The target is a KTSC domain-containing protein from a Gammaproteobacteria bacterium.

Target sequence: MTIEWTDVDSSNLAAIGYDEEDNSLFVRFNSGQEYVYYDVPVDIFEAFKDAESKGKYLNEHIKGAYGYAKR

Starting nanobody, numbered sequentially along the chain: QVQLQESGGGLVQAGGSLRLSCAASGSISNIANMGWYRQAPGKEREFVAGITSGGRTNYADSVKGRFTISRDNAKNTVYLQMNSLKPEDTAVYYCAVDKYSRGDDDDDVREPELYWGQGTQVTVSS

Structure prediction before any mutation:
Amino acid sequence: MTIEWTDVDSSNLAAIGYDEEDNSLFVRFNSGQEYVYYDVPVDIFEAFKDAESKGKYLNEHIKGAYGYAKR
Amino acid sequence: QVQLQESGGGLVQAGGSLRLSCAASGSISNIANMGWYRQAPGKEREFVAGITSGGRTNYADSVKGRFTISRDNAKNTVYLQMNSLKPEDTAVYYCAVDKYSRGDDDDDVREPELYWGQGTQVTVSS
Repeated sequence: MTIEWTDVDSSNLAAIGYDEEDNSLFVRFNSGQEYVYYDVPVDIFEAFKDAESKGKYLNEHIKGAYGYAKR
Repeated sequence: QVQLQESGGGLVQAGGSLRLSCAASGSISNIANMGWYRQAPGKEREFVAGITSGGRTNYADSVKGRFTISRDNAKNTVYLQMNSLKPEDTAVYYCAVDKYSRGDDDDDVREPELYWGQGTQVTVSS
């Protein structure tokens, strides 16, 4: 498993990560809880990583578009 | 708020099939994702399968090709067809749903708000 992690400085998000082998987007909240979003194309992850507001990007482009699980 | 009732569990021999159902009631107008998790004795709860309101599905690697998730949006019900069952599939299976949510307007997001059923036991004998 290869995961690219990026620390995020926000009120609720602590880090985001991506597993290229299965196109899984990982989100860690400041609470310590982690969620995985499935079948997220790598270009969506790259846009998410480059977004000016990662929280807003997640709300607008990832939540509701991709299935997820609580880890 | 949201009440979930699982059904369809039971005892089955290896290689057999079961179909789980989970009906949602209460404040259900904004349900987004529906899914199944399971917890075997002495193990942590793990994701099994999920389905979005648009029908996109995802599965844990351990069940791909054997389990099929589906949903009936008119009944607010999610199903899990479990085929080719193995003893390692033995667990309590939990239905979970989340309602649409949004984070703060700036650059924050709120955690998904998950609601859980009480669980249904699936036991696969060898």

Every structure and binding outcome here comes from prediction, and none has been measured.

With R56A, V109L and L114R introduced, the binder's predicted affinity for the target falls. In the starting design, Arg56 in CDR2 hydrogen-bonds to the backbone of target Ala65 and rests against target Tyr66. In CDR3, Val109 nestles among target Leu13, Phe29, Gly55, Leu58, Asn59 and Lys63, while Leu114 lies against target Tyr68 and Lys70. The variant cannot be placed reliably on the target. Leucine may crowd the space around position 109, but the mutations cannot be judged separately.

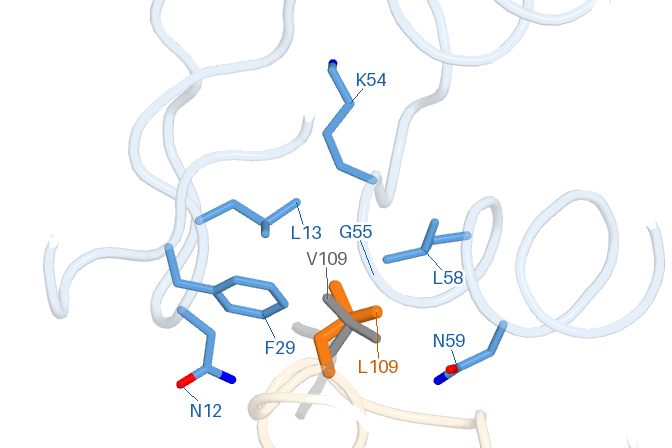
V109L beside target Leu13, Phe29 and Leu58, with the old side chain gray, the new one orange and target residues blue. Dashes in these pictures mark polar contacts in a single prediction; the text goes by what most predictions agree on, which may be fewer bonds.

In the variant carrying N33Q, Y100L and D108Y, the modelled interaction is strengthened. In CDR1, the longer Gln33 keeps its predecessor's packing on target Tyr68 and adds a hydrogen bond to that residue's backbone. In CDR3, Leu100 brushes target Lys63 and Gly64, where tyrosine had no lasting contact. Tyr108 trades aspartate's hydrogen bonds to target Ser10 and Ser11 for packing on target Asn12 and a bond from its own backbone to target Asn59. Nearby, binder Asp106 and Asp107 gain hydrogen bonds to target Lys56 and Ser53, respectively. The credit is collective, and all three mutations enter the running best.

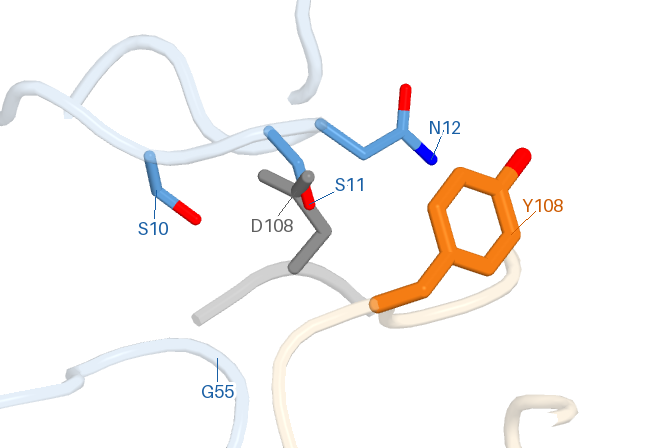
D108Y beside target Ser10, Ser11 and Asn12.

Benchmarked against the running best, the D98L variant ranks lower for predicted binding. Asp98 in CDR3 both hydrogen-bonds to target Tyr68 and packs against it. Leucine is similar in size but has no polar group to accept that bond, which may be why no dependable complex emerges. Asp98 stays.

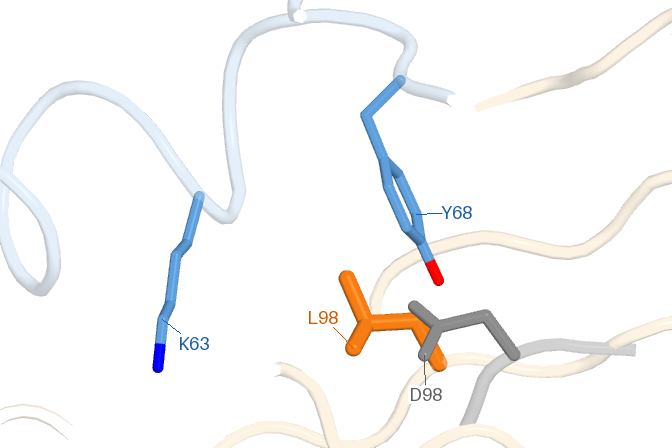
D98L beside target Lys63 and Tyr68.

The computed grip of the variant with R56E, E111D and L114A loosens sharply. Binder Arg56 only grazes the target at this stage, but Glu111 in CDR3 packs against target Phe29 and Tyr35 and hydrogen-bonds to target Ser31 and Tyr35. Aspartate keeps the charge with a shorter reach, and alanine removes most of the side chain with which Leu114 meets target Lys70. Either could contribute, though the variant's placement is too uncertain to tell, and all three are dropped.

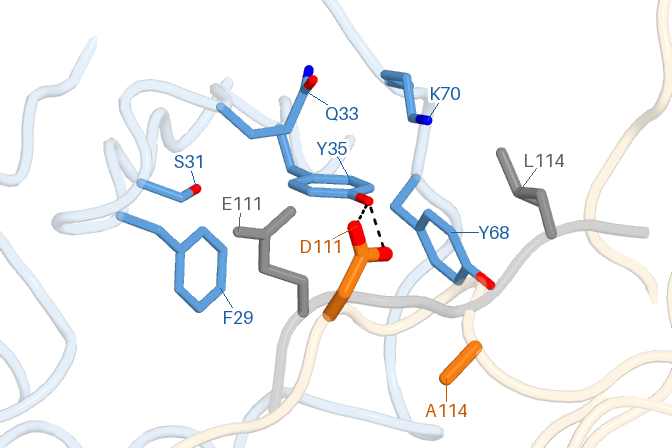
E111D and L114A beside target Phe29, Ser31, Tyr35 and Lys70.

Against the running best, Q33I, D106E and R110Y together are predicted to leave the nanobody a poorer binder. Ile33 still packs on target Tyr68 but cannot make glutamine's hydrogen bond. Glu106 forms a salt bridge with target Lys56, while the backbone-to-backbone bond of Asp106 disappears. Tyr110 preserves the bond from the binder's backbone to target Lys63. The new salt bridge apparently does not make up for the losses, and the set is discarded.

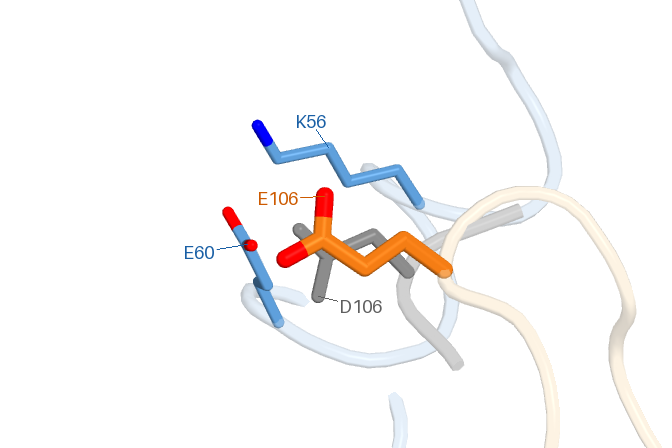
D106E beside target Lys56 and Glu60.

By the model's reckoning, the D98F variant is a weaker binder than the running best. The ring packs against target Tyr35, Tyr68 and Ala69, but the hydrogen bond to Tyr68 is gone. Further along CDR3, Asp106 loses its backbone bond to target Lys56, and Val109 its contact with target Asn59. Taken with D98L, this suggests that a polar partner for target Tyr68 is worth more than added hydrophobic surface.

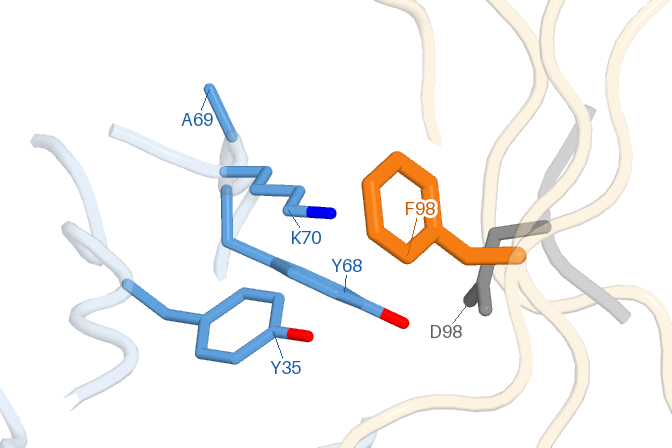
D98F beside target Tyr35, Tyr68 and Ala69.

With S101I, E111D and L114S introduced, predicted affinity falls steeply. Binder Ser101 bonds to target Lys63 through its backbone, which isoleucine could in principle also do. The other mutations again shorten the acid that reaches target Ser31 and Tyr35 and remove the leucine beside target Lys70. No trustworthy binding arrangement is found, and positions 111 and 114 remain entangled as possible causes.

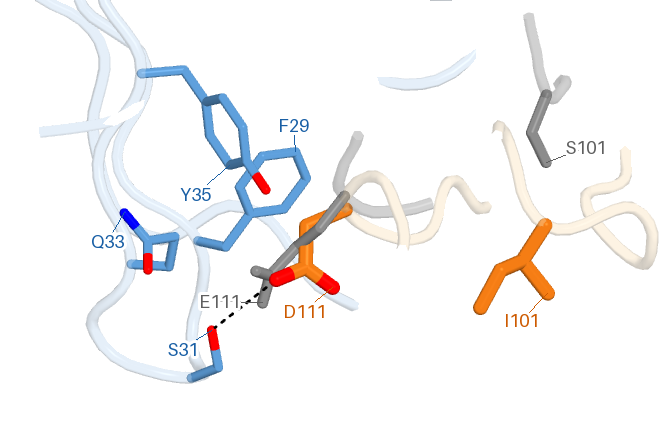
E111D and S101I, shown with target Phe29, Ser31, Gln33 and Tyr35.

In the L114R variant, the modelled interaction is greatly weakened. Leucine offers an uncharged surface to target Lys70, probably suiting the hydrocarbon stem of that side chain, whereas arginine brings another positive charge. Repulsion is plausible, although there is no reliable complex to confirm it. Lost hydrophobic packing would also fit the earlier variants with alanine and serine here. Leu114 is retained.

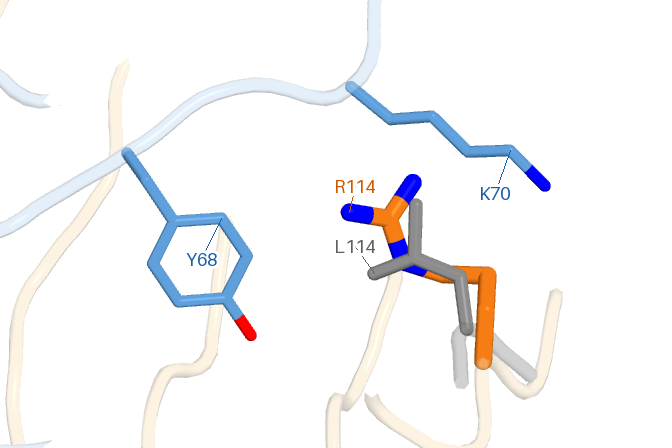
L114R beside target Tyr68 and Lys70.

Benchmarked against the running best, the variant with R56S, D106Y and E111I ranks far lower for predicted binding. It shortens the lightly engaged binder Arg56 and replaces the acidic Asp106 beside target Lys56 with an aromatic residue. Isoleucine at 111 also cannot hydrogen-bond to target Ser31 or Tyr35. The model does not settle on a complex, so the blame cannot be divided.

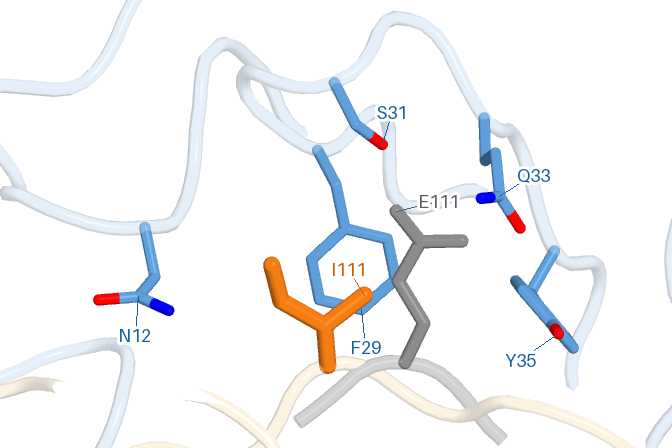
E111I beside target Phe29, Ser31 and Tyr35.

The predicted grip of the E111W variant loosens. Tryptophan might seem a natural partner for target Phe29 and Tyr35, but it is much bulkier than glutamate and lacks the carboxylate that bonds to target Ser31 and Tyr35. Its placement on the target is unresolved. Together with the aspartate and isoleucine variants, this suggests that the site favors both glutamate's length and its polar tip.

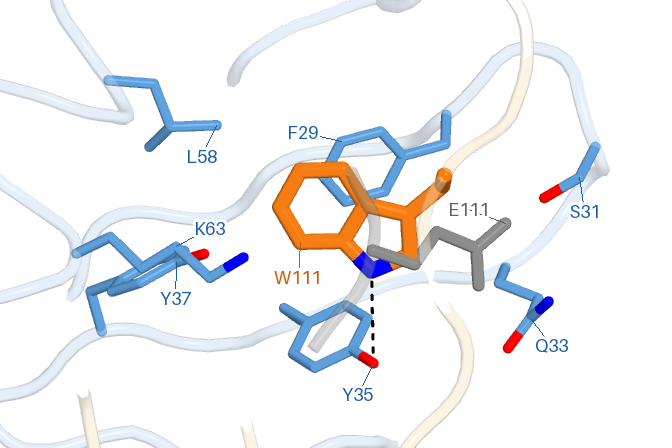
E111W beside target Phe29, Ser31, Gln33 and Tyr35.

Against the running best, V109A is predicted to leave the nanobody a better binder. Alanine gives up valine's packing on target Gly55, Leu58, Asn59 and Lys63. It still touches target Leu13 and Phe29, keeps its backbone bond to target Asn12, and adds packing on Asn12 and a backbone-to-backbone bond with target Ser11. The backbone of binder Arg110 also gains a bond to target Asn59. A smaller side chain may let the loop settle closer, consistent with the setback in the variant containing V109L. Ala109 joins the running best.

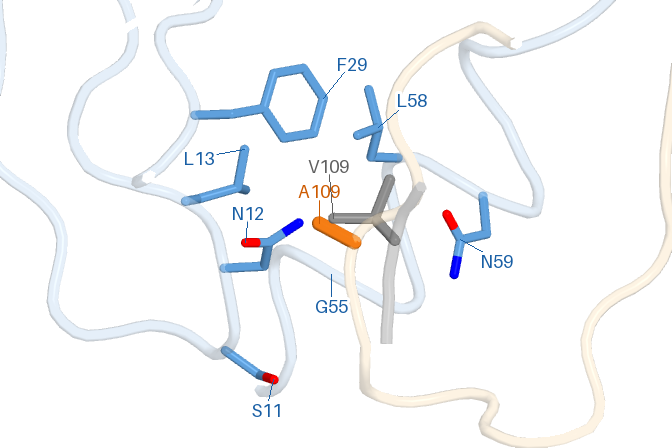
V109A beside target Ser11, Asn12, Leu13 and Phe29.

By the model's reckoning, the P112Y variant is a much weaker binder than the running best. Pro112 in CDR3 sits against the rings of target Phe29, Tyr35 and Tyr68. Proline is compact and restrains the backbone, so tyrosine may both crowd this aromatic cluster and relax the loop. With no credible complex to inspect, both remain inferences. Proline stays.

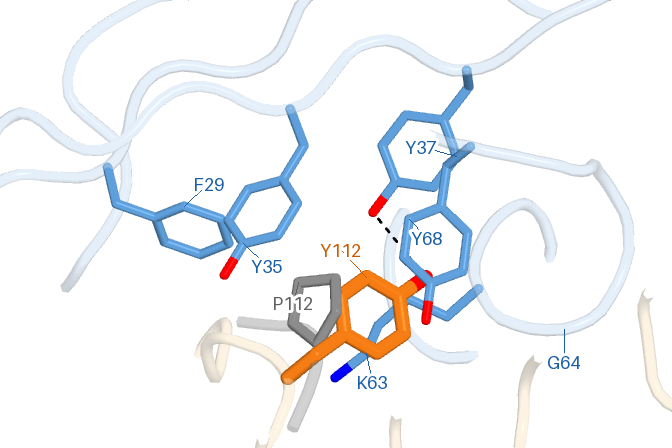
P112Y beside target Phe29, Tyr35 and Tyr68.

With R110D introduced, computed affinity falls sharply. Binder Arg110 bonds through its backbone to target Asn59 and Lys63. Aspartate keeps the Asn59 bond and packs against that residue, but loses the Lys63 bond, while binder Ala109 leaves target Phe29. Binder Asp107 and Tyr108 gain backbone bonds to target Ser10 and Ser11, respectively, suggesting a shifted loop. Arginine may help shape this acid-rich CDR3, which could also bear on the earlier variant containing R110Y. It is kept.

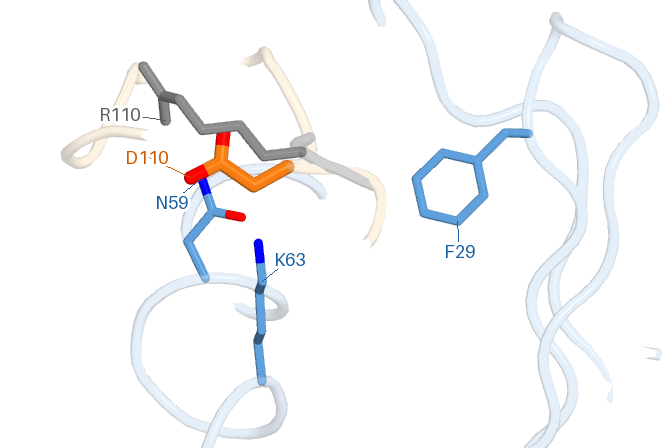
R110D beside target Phe29, Asn59 and Lys63.

In the N58V variant, the predicted interaction is weakened. Asn58 in CDR2 packs on target Tyr38. Valine keeps that contact and adds target Gly67, while binder Arg110 gains packing on target Lys63. These contacts do not explain the decline, and Asn58 remains.

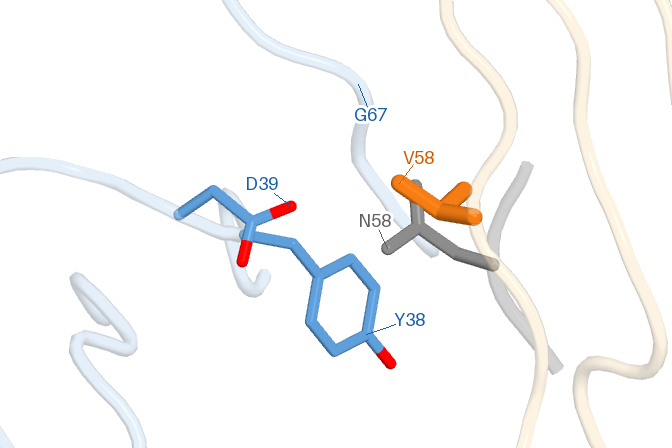
N58V beside target Tyr38, Asp39 and Gly67.

Benchmarked against the running best, the variant with T52Q, R56Y and R110N ranks far lower for modelled binding. In the running best's CDR2, Thr52 only skims target Gly67, but Arg56 now forms a salt bridge with target Asp39, which tyrosine cannot make. Asparagine again removes the long, positive side chain at binder position 110. The variant has no well-defined position on the target, and none of its mutations is singled out or kept.

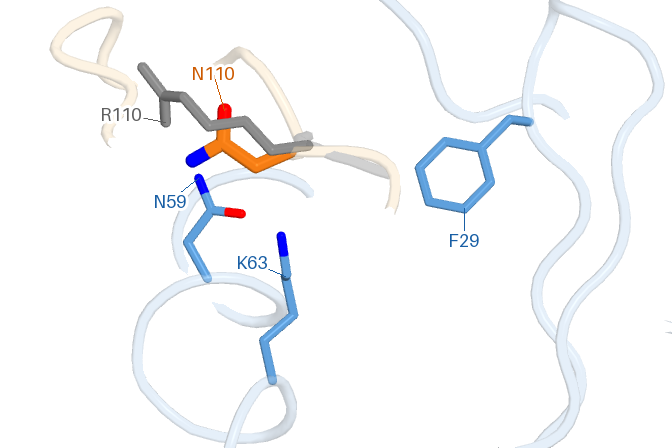
R110N beside target Phe29, Asn59 and Lys63.

The predicted grip of the A32N variant tightens. Ala32 in CDR1 has no persistent contact with the target, and asparagine only just reaches target Gly64. Meanwhile, binder Pro112 loses its packing on target Phe29. The contacts offer no clear reason for the gain, but Asn32 is carried forward.

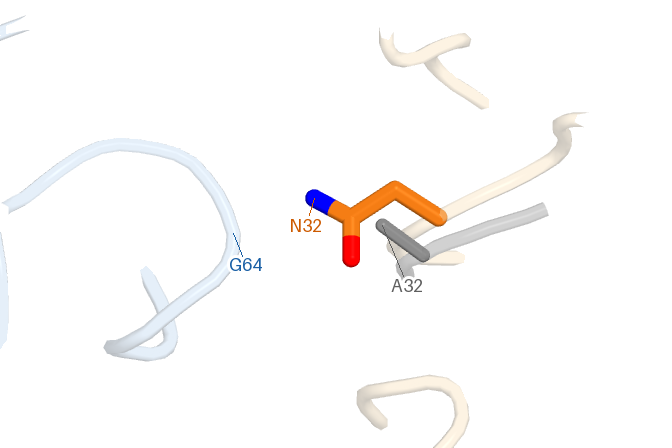
A32N beside target Gly64.

The best design overall combines A32N, N33Q, Y100L, D108Y and V109A. It is predicted to bind far better than the starting nanobody, with moderate confidence in its modelled interface.

Final sequence: QVQLQESGGGLVQAGGSLRLSCAASGSISNINQMGWYRQAPGKEREFVAGITSGGRTNYADSVKGRFTISRDNAKNTVYLQMNSLKPEDTAVYYCAVDKLSRGDDDDYAREPELYWGQGTQVTVSS

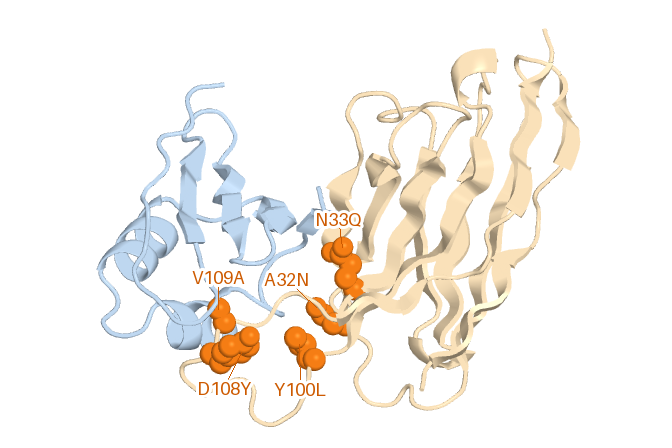
The whole final complex, with the target pale blue, the binder pale orange and side chains that differ from the start as orange spheres.

The predictions favor a binder whose CDR3 fits closely against the target's aromatic residues. They favor a small side chain at binder position 109 beside target Leu13 and Phe29, glutamate at 111 to reach target Ser31 and Tyr35, and compact proline at 112 against target Tyr35 and Tyr68. Aspartate at 98 supplies a hydrogen bond to target Tyr68, leucine at 114 suits target Lys70, and arginine is preferred at 110, even though its hydrogen bonds come from the backbone.

Around this core, binder Gln33, Leu100 and Tyr108 are favored as a set, and Asn32 and Asn58 for reasons the contacts leave unclear. In the framework, binder Tyr37 holds target Lys70, and Phe47 lies against target Tyr38 and Ala69. The predictions argue against hydrophobic replacements at 98, large rings at 111 or 112, an acid at 110 and a positive charge at 114. Additional packing alone is no sign of better predicted binding on this target, especially when it costs a hydrogen bond.